# Shaping a minibinder against a cyanobacterial target

Target sequence: MSDNITEVRSPDISIHPPTAFVAANLRRILPDWHSDDIWIVIFLQRSQFPLTTTNDIIEQEKNRLCDRFLEFAQPVAQQLNSQGWMTDIIYPPSGYPLLSQPGEINHSDALTVATSLNLSLQKGPCTIVIHPQWGTAVYPSVLISSAPPDEINKAIDFAGYRVAPTHKPHR

Starting binder: VDRERYREYLERFERNSERMIERIARGAVEYFKNGPAGFPPSDDPEAAASRFMRRLGKTLARIRESLARRLR

The target is methylmalonic aciduria and homocystinuria type D protein from Oscillatoriales, possibly a single domain of it. The 72-residue binder has two helices joined by a loop. They meet a long target loop, from Y91 to G103, and a helical stretch of the target from E59 to S82.

Every structure and outcome here is a computed prediction, and none has been measured. Each candidate is compared with the template, the best design up to that point.

## The binder's loop and its flanking helices

What does P36I + A37R do in the binder's loop? P36 only grazes the target's C126, and A37 has no steady partner. The candidate scores far above the template and replaces it. R37 hydrogen-bonds to the target's Y96, E104 and N106, while I36 finds no lasting contact. Arginine's reach is the likelier cause, though removing proline may also free the loop.

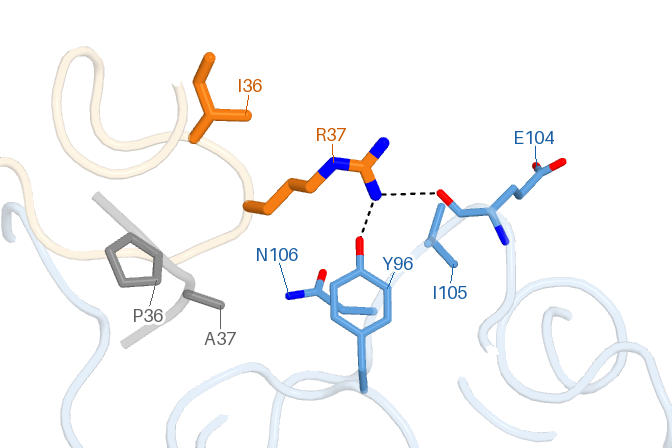
P36I + A37R near the target's Y96, E104 and N106, with the old binder overlaid on the new pose, old side chains gray, new ones orange and target residues blue. In every panel, a dashed line is a polar contact in that particular model; the text follows the consensus of the predictions, so the two can differ.

What about M20W, where the binder's methionine rests on the target's Y96 and P97? This scores far below the template, and the binder has no reliable placement. A rigid double ring may not fit where a flexible chain does.

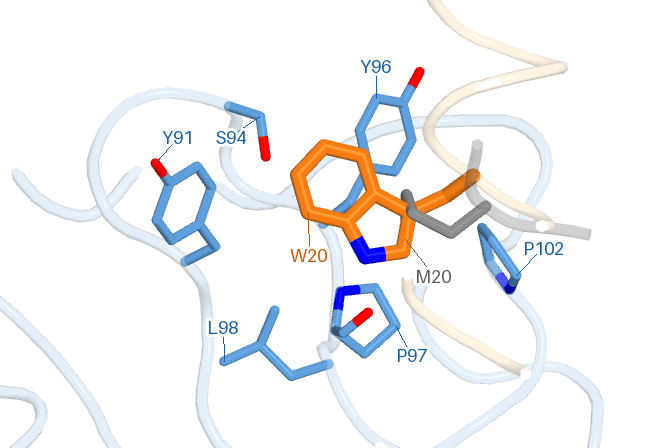
M20W beside the target's Y96, P97 and L98.

How does R51L fare, given that the arginine only brushes the target's E59? It falls far below the template, again without a trustworthy pose. Positive charge near E59 may matter, but so faint a contact hardly explains the drop.

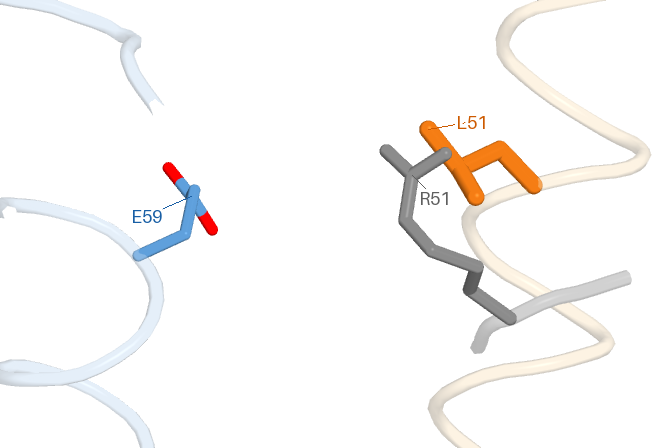
R51L beside the target's E59.

Now take R19K + P41A + L56W: what happens when the residues lying on the target's P102, P125 and Y91, respectively, all change? The result is far below the template. K19 keeps P102, A41 loses its partner, and W56 touches both Y91 and S94. Crowding by tryptophan or a looser loop could be responsible.

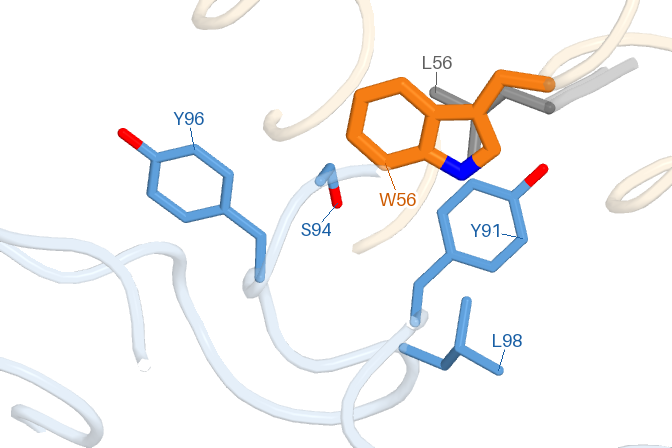
L56W near the target's Y91, S94 and Y96.

## Along helix 1 and across to helix 2

Where does Y9L lead, replacing a ring that lies against the target's Q78, N81 and L99? It scores above the template and is carried forward. L9 retains only N81, but the binder's Y6 gains the target's S82 and its I63 gains the target's L99. The smaller side chain may let both helices settle, even though the binder's R62 loses a salt bridge.

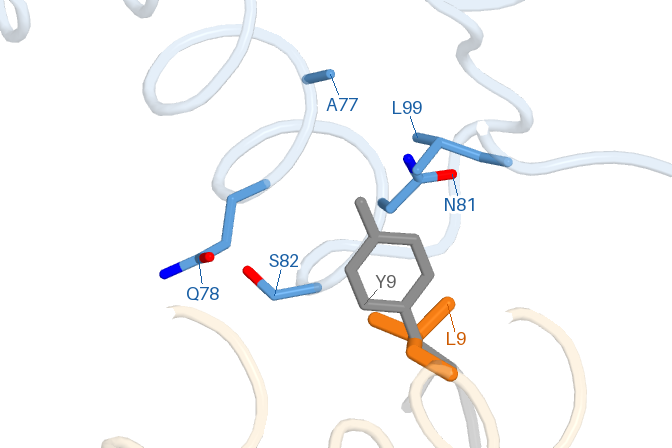
Y9L among the target's Q78, N81, S82 and L99.

And Y6L + I24N, where Y6 covers the target's Q78 and S82, and I24 its Y96? This pair lands below the template. L6 keeps only S82, N24 hydrogen-bonds to the target's S94, and the binder's I63 leaves L99. Lost packing plausibly outweighs the new bond, though neither change is tested alone.

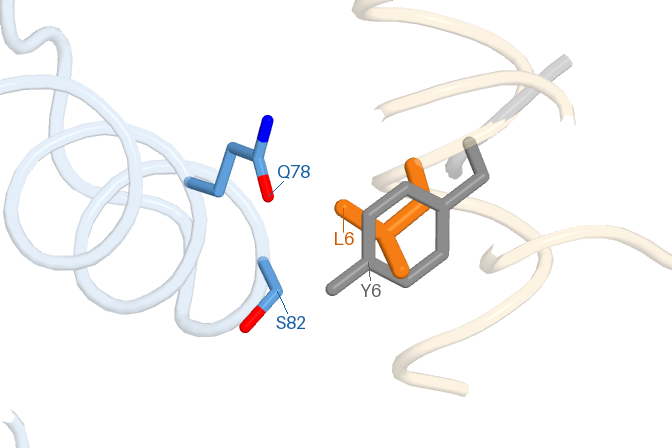
Y6L beside the target's Q78 and S82.

What does M20I make of the spot where methionine now touches the target's Y96 and L98? It scores level with the template, which stays. I20 keeps L98 and trades Y96 for P102, suggesting that a similarly sized hydrophobic chain serves equally well.

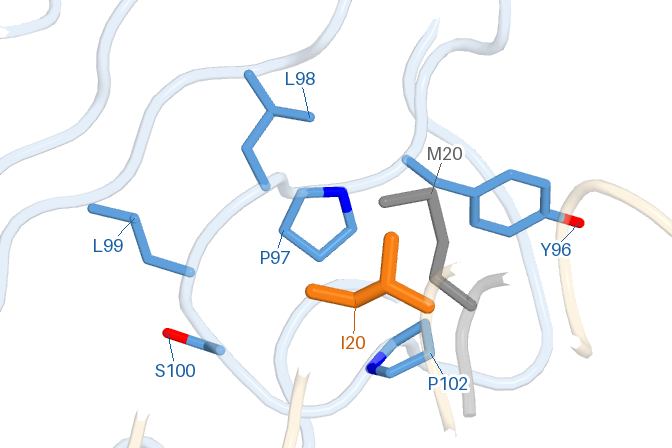
M20I near the target's Y96, L98 and P102.

What follows from R5G + R23A + Y31F? R5 leans on the target's S82, R23 hydrogen-bonds to the backbone of its G103, and Y31 currently has no stable contact. The candidate scores far below the template. G5 and A23 hold nothing, F31 just skims the target's Y96, and helix 2 loses packing on L98 and L99. Glycine may also weaken helix 1, but the effects cannot be separated.

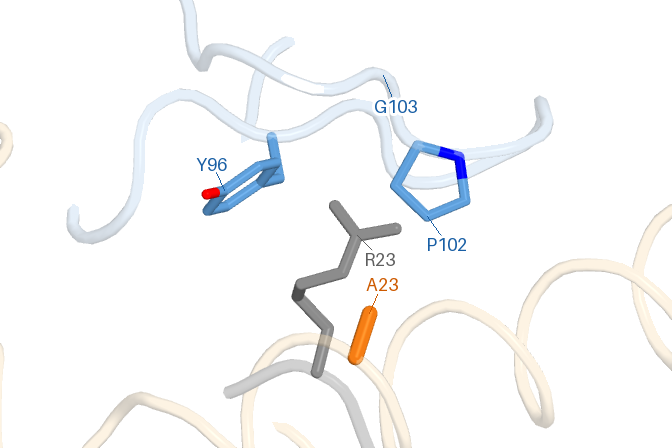
R23A near the target's Y96, P102 and G103.

## Around the target's Y91 and E59

F52Y adds a hydroxyl to a ring seated on the target's Y91, P93 and S94: what is the effect? It comes in below the template. Y52 keeps that packing and adds a hydrogen bond to S94, while the binder's R51 loses a salt bridge it has formed with the target's E59. The contacts offer no clear cause, but an extra hydrogen bond evidently guarantees no gain.

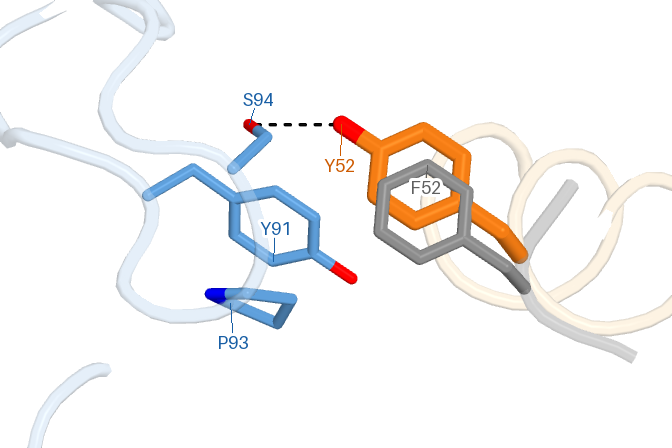
F52Y against the target's Y91, P93 and S94.

How about M20I + R23A + F52R, altering contacts with the target's Y96 and L98, its G103, and its Y91, P93 and S94, respectively? The candidate ties with the template and is set aside. I20 lies on L98 and P102, A23 on P102, and R52 on P93, whose backbone it also hydrogen-bonds. These may offset the losses, which again include the R51 salt bridge. R23A is thus tolerable in some company.

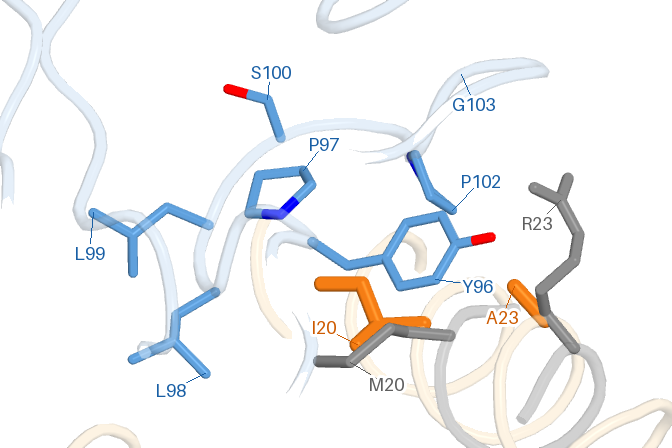
M20I + R23A near the target's Y96, L98, P102 and G103.

What happens with R51P, at the arginine paired with the target's E59? It scores far below the template. P51 has no steady contact, and the binder's R37 loses its bonds to the target's Y96 and N106. Like leucine, proline removes the charge, and it probably distorts helix 2 as well.

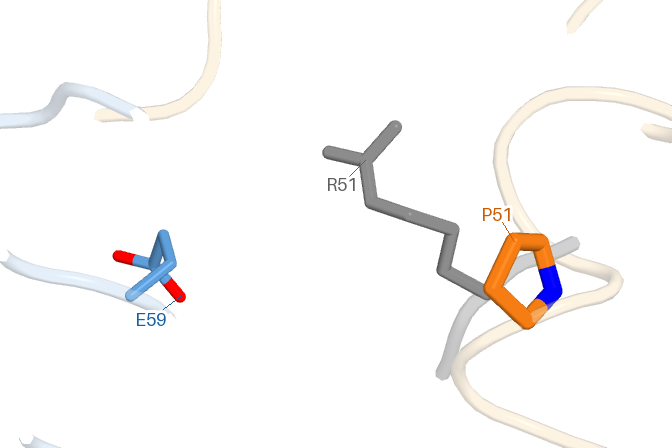
R51P beside the target's E59.

Consider M20I + T59V: what changes when M20, on the target's Y96 and L98, is replaced along with T59, on its L70, Y91 and L98? The score is about even, so the template stands. I20 again shifts toward P102, and V59 keeps threonine's partners. The two are similar in shape, so the hydroxyl appears dispensable.

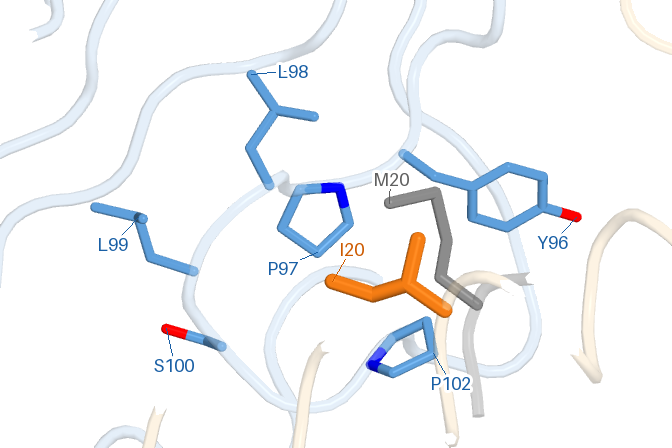
M20I beside the target's Y96, L98 and P102.

Where does R19V + R23S + R55I leave the binder? R19 lies on the target's P102, R23 bonds to its G103, and R55 hydrogen-bonds to its N63 and pairs with its D67. This scores far below the template, with no dependable pose. Other candidates tolerate losing arginine at 19 or 23, making R55 a suspect, though the combined loss could be the cause.

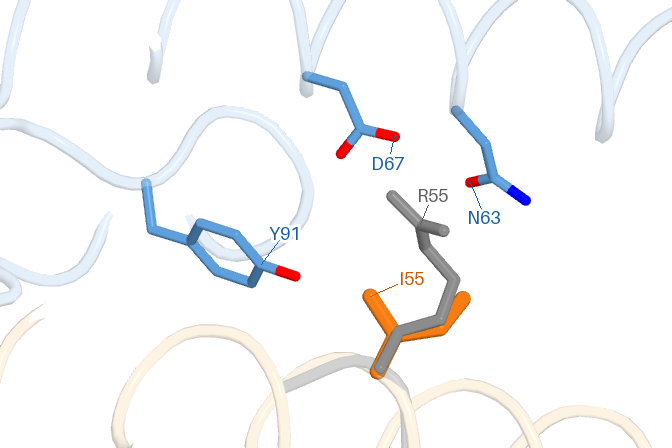
R55I near the target's N63, D67 and Y91, with the variant overlaid on the earlier design's pose.

What comes of I24N + A28F + F52R? I24 rests on the target's Y96, A28 has no regular partner, and F52 occupies the target's Y91, P93 and S94. The candidate scores above the template and becomes the new one. F28 takes over the patch that F52 held, while R52 forms a salt bridge with the target's E59 and a hydrogen bond with its N63. N24 bonds to S94 and still touches Y96. Earlier candidates containing I24N or F52R bring no gain, so the changes may cooperate: helix 1 supplies the ring, freeing position 52 to carry charge.

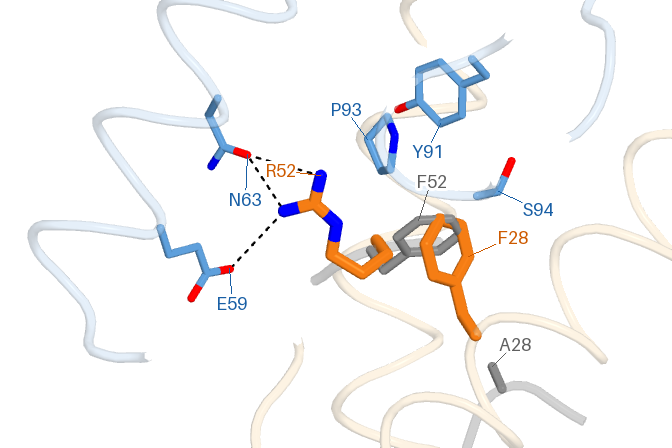
A28F + F52R near the target's E59, N63, Y91, P93 and S94.

## The edges of the interface

What does R15K do at a binder position with no steady hold on the target? It matches the template and is not kept. Lysine makes no contact either, and the charge is preserved.

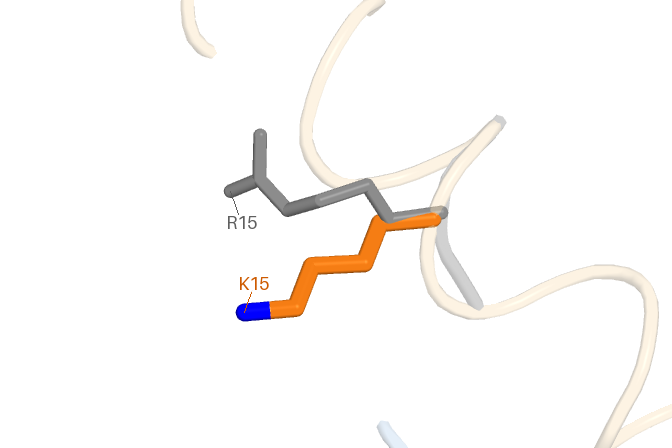
R15K, with no target residue close enough to draw.

And R19M, where arginine now hydrogen-bonds to the target's Q101 and lies along Q101 and P102? The score barely moves, leaving the template in place. M19 keeps the packing without the bond, so the long chain seems to matter more than its charged tip.

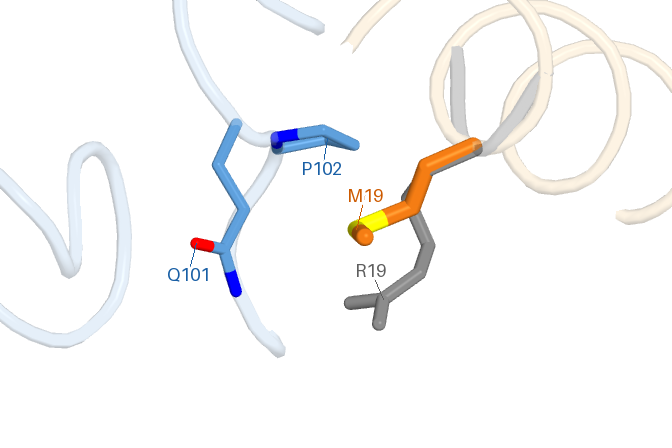
R19M beside the target's Q101 and P102.

How does L9Q compare, when leucine touches the target's N81 and S82? It scores neither above nor below the template, which is retained. Q9 stays on N81 and bonds to the backbone of the target's Q78. This polar edge apparently accepts either medium-sized chain.

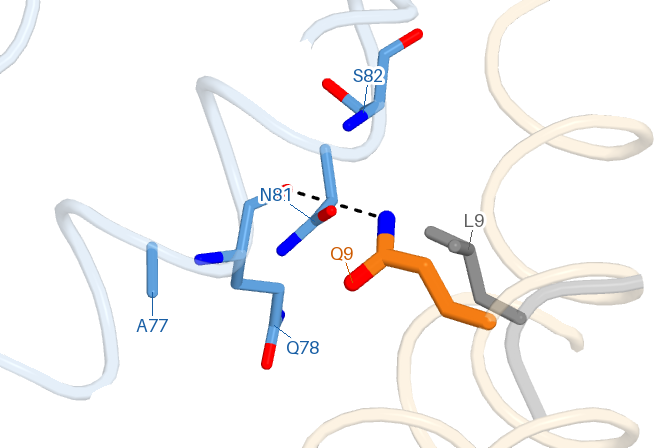
L9Q near the target's Q78, N81 and S82.

What about L67I, at the binder leucine lying on the target's Q78? It finishes level with the template and is not adopted. I67 scarcely reaches Q78, while the binder's L9 picks up that contact, perhaps compensating.

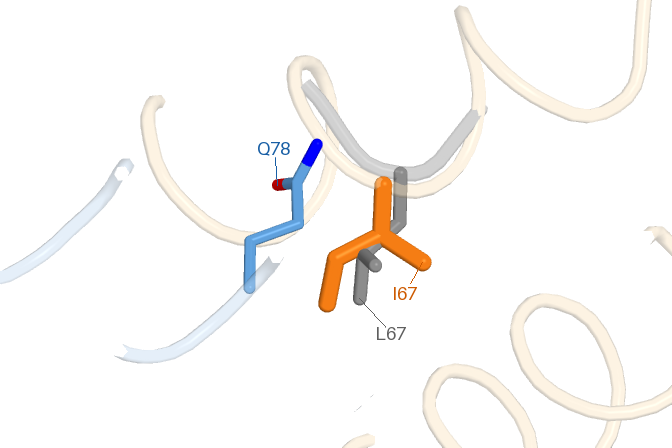
L67I beside the target's Q78.

## What the target wants

The best design carries Y9L + I24N + A28F + P36I + A37R + F52R. It scores far above the starting binder, with a confidently predicted interface.

Final binder: VDRERYRELLERFERNSERMIERNARGFVEYFKNGIRGFPPSDDPEAAASRRMRRLGKTLARIRESLARRLR

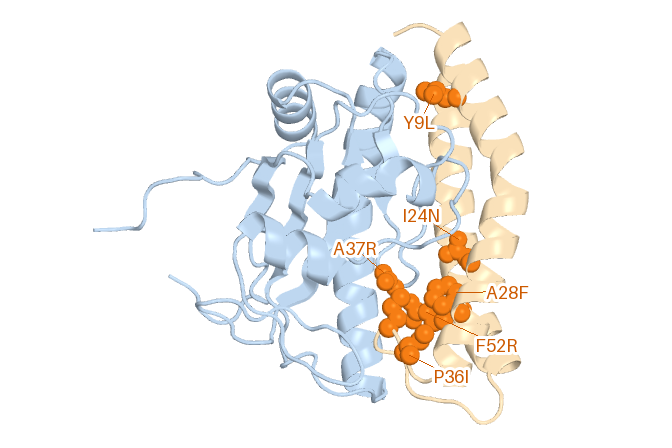
The whole final complex, with the target pale blue, the binder pale orange and side chains that differ from the start as orange spheres.

The predictions favor a hydrophobic center with polar anchors around it. The binder's F28 covers the target's Y91, P93 and S94, with L56 also on Y91. Its F13, M20 and I63 cover the target's L98 and L99 between them. Binder position 20 accepts methionine or isoleucine, and position 9 prefers leucine or glutamine to tyrosine.

Arginines provide the favored anchors. The binder's R37 ends up bonding to the backbone of the target's P92, P93 and H107, while its R52 and R55 meet the target's acidic E59 and D67. Binder N24 adds a bond to the target's S94. Positions 15, 19, 59 and 67 of the binder allow some latitude.

The predictions argue against tryptophan at binder position 20, leucine or proline at 51, tyrosine at 52, and stripping several interface arginines at once. Tryptophan at 56 and glycine at 5 are also suspect, though each appears only alongside other changes.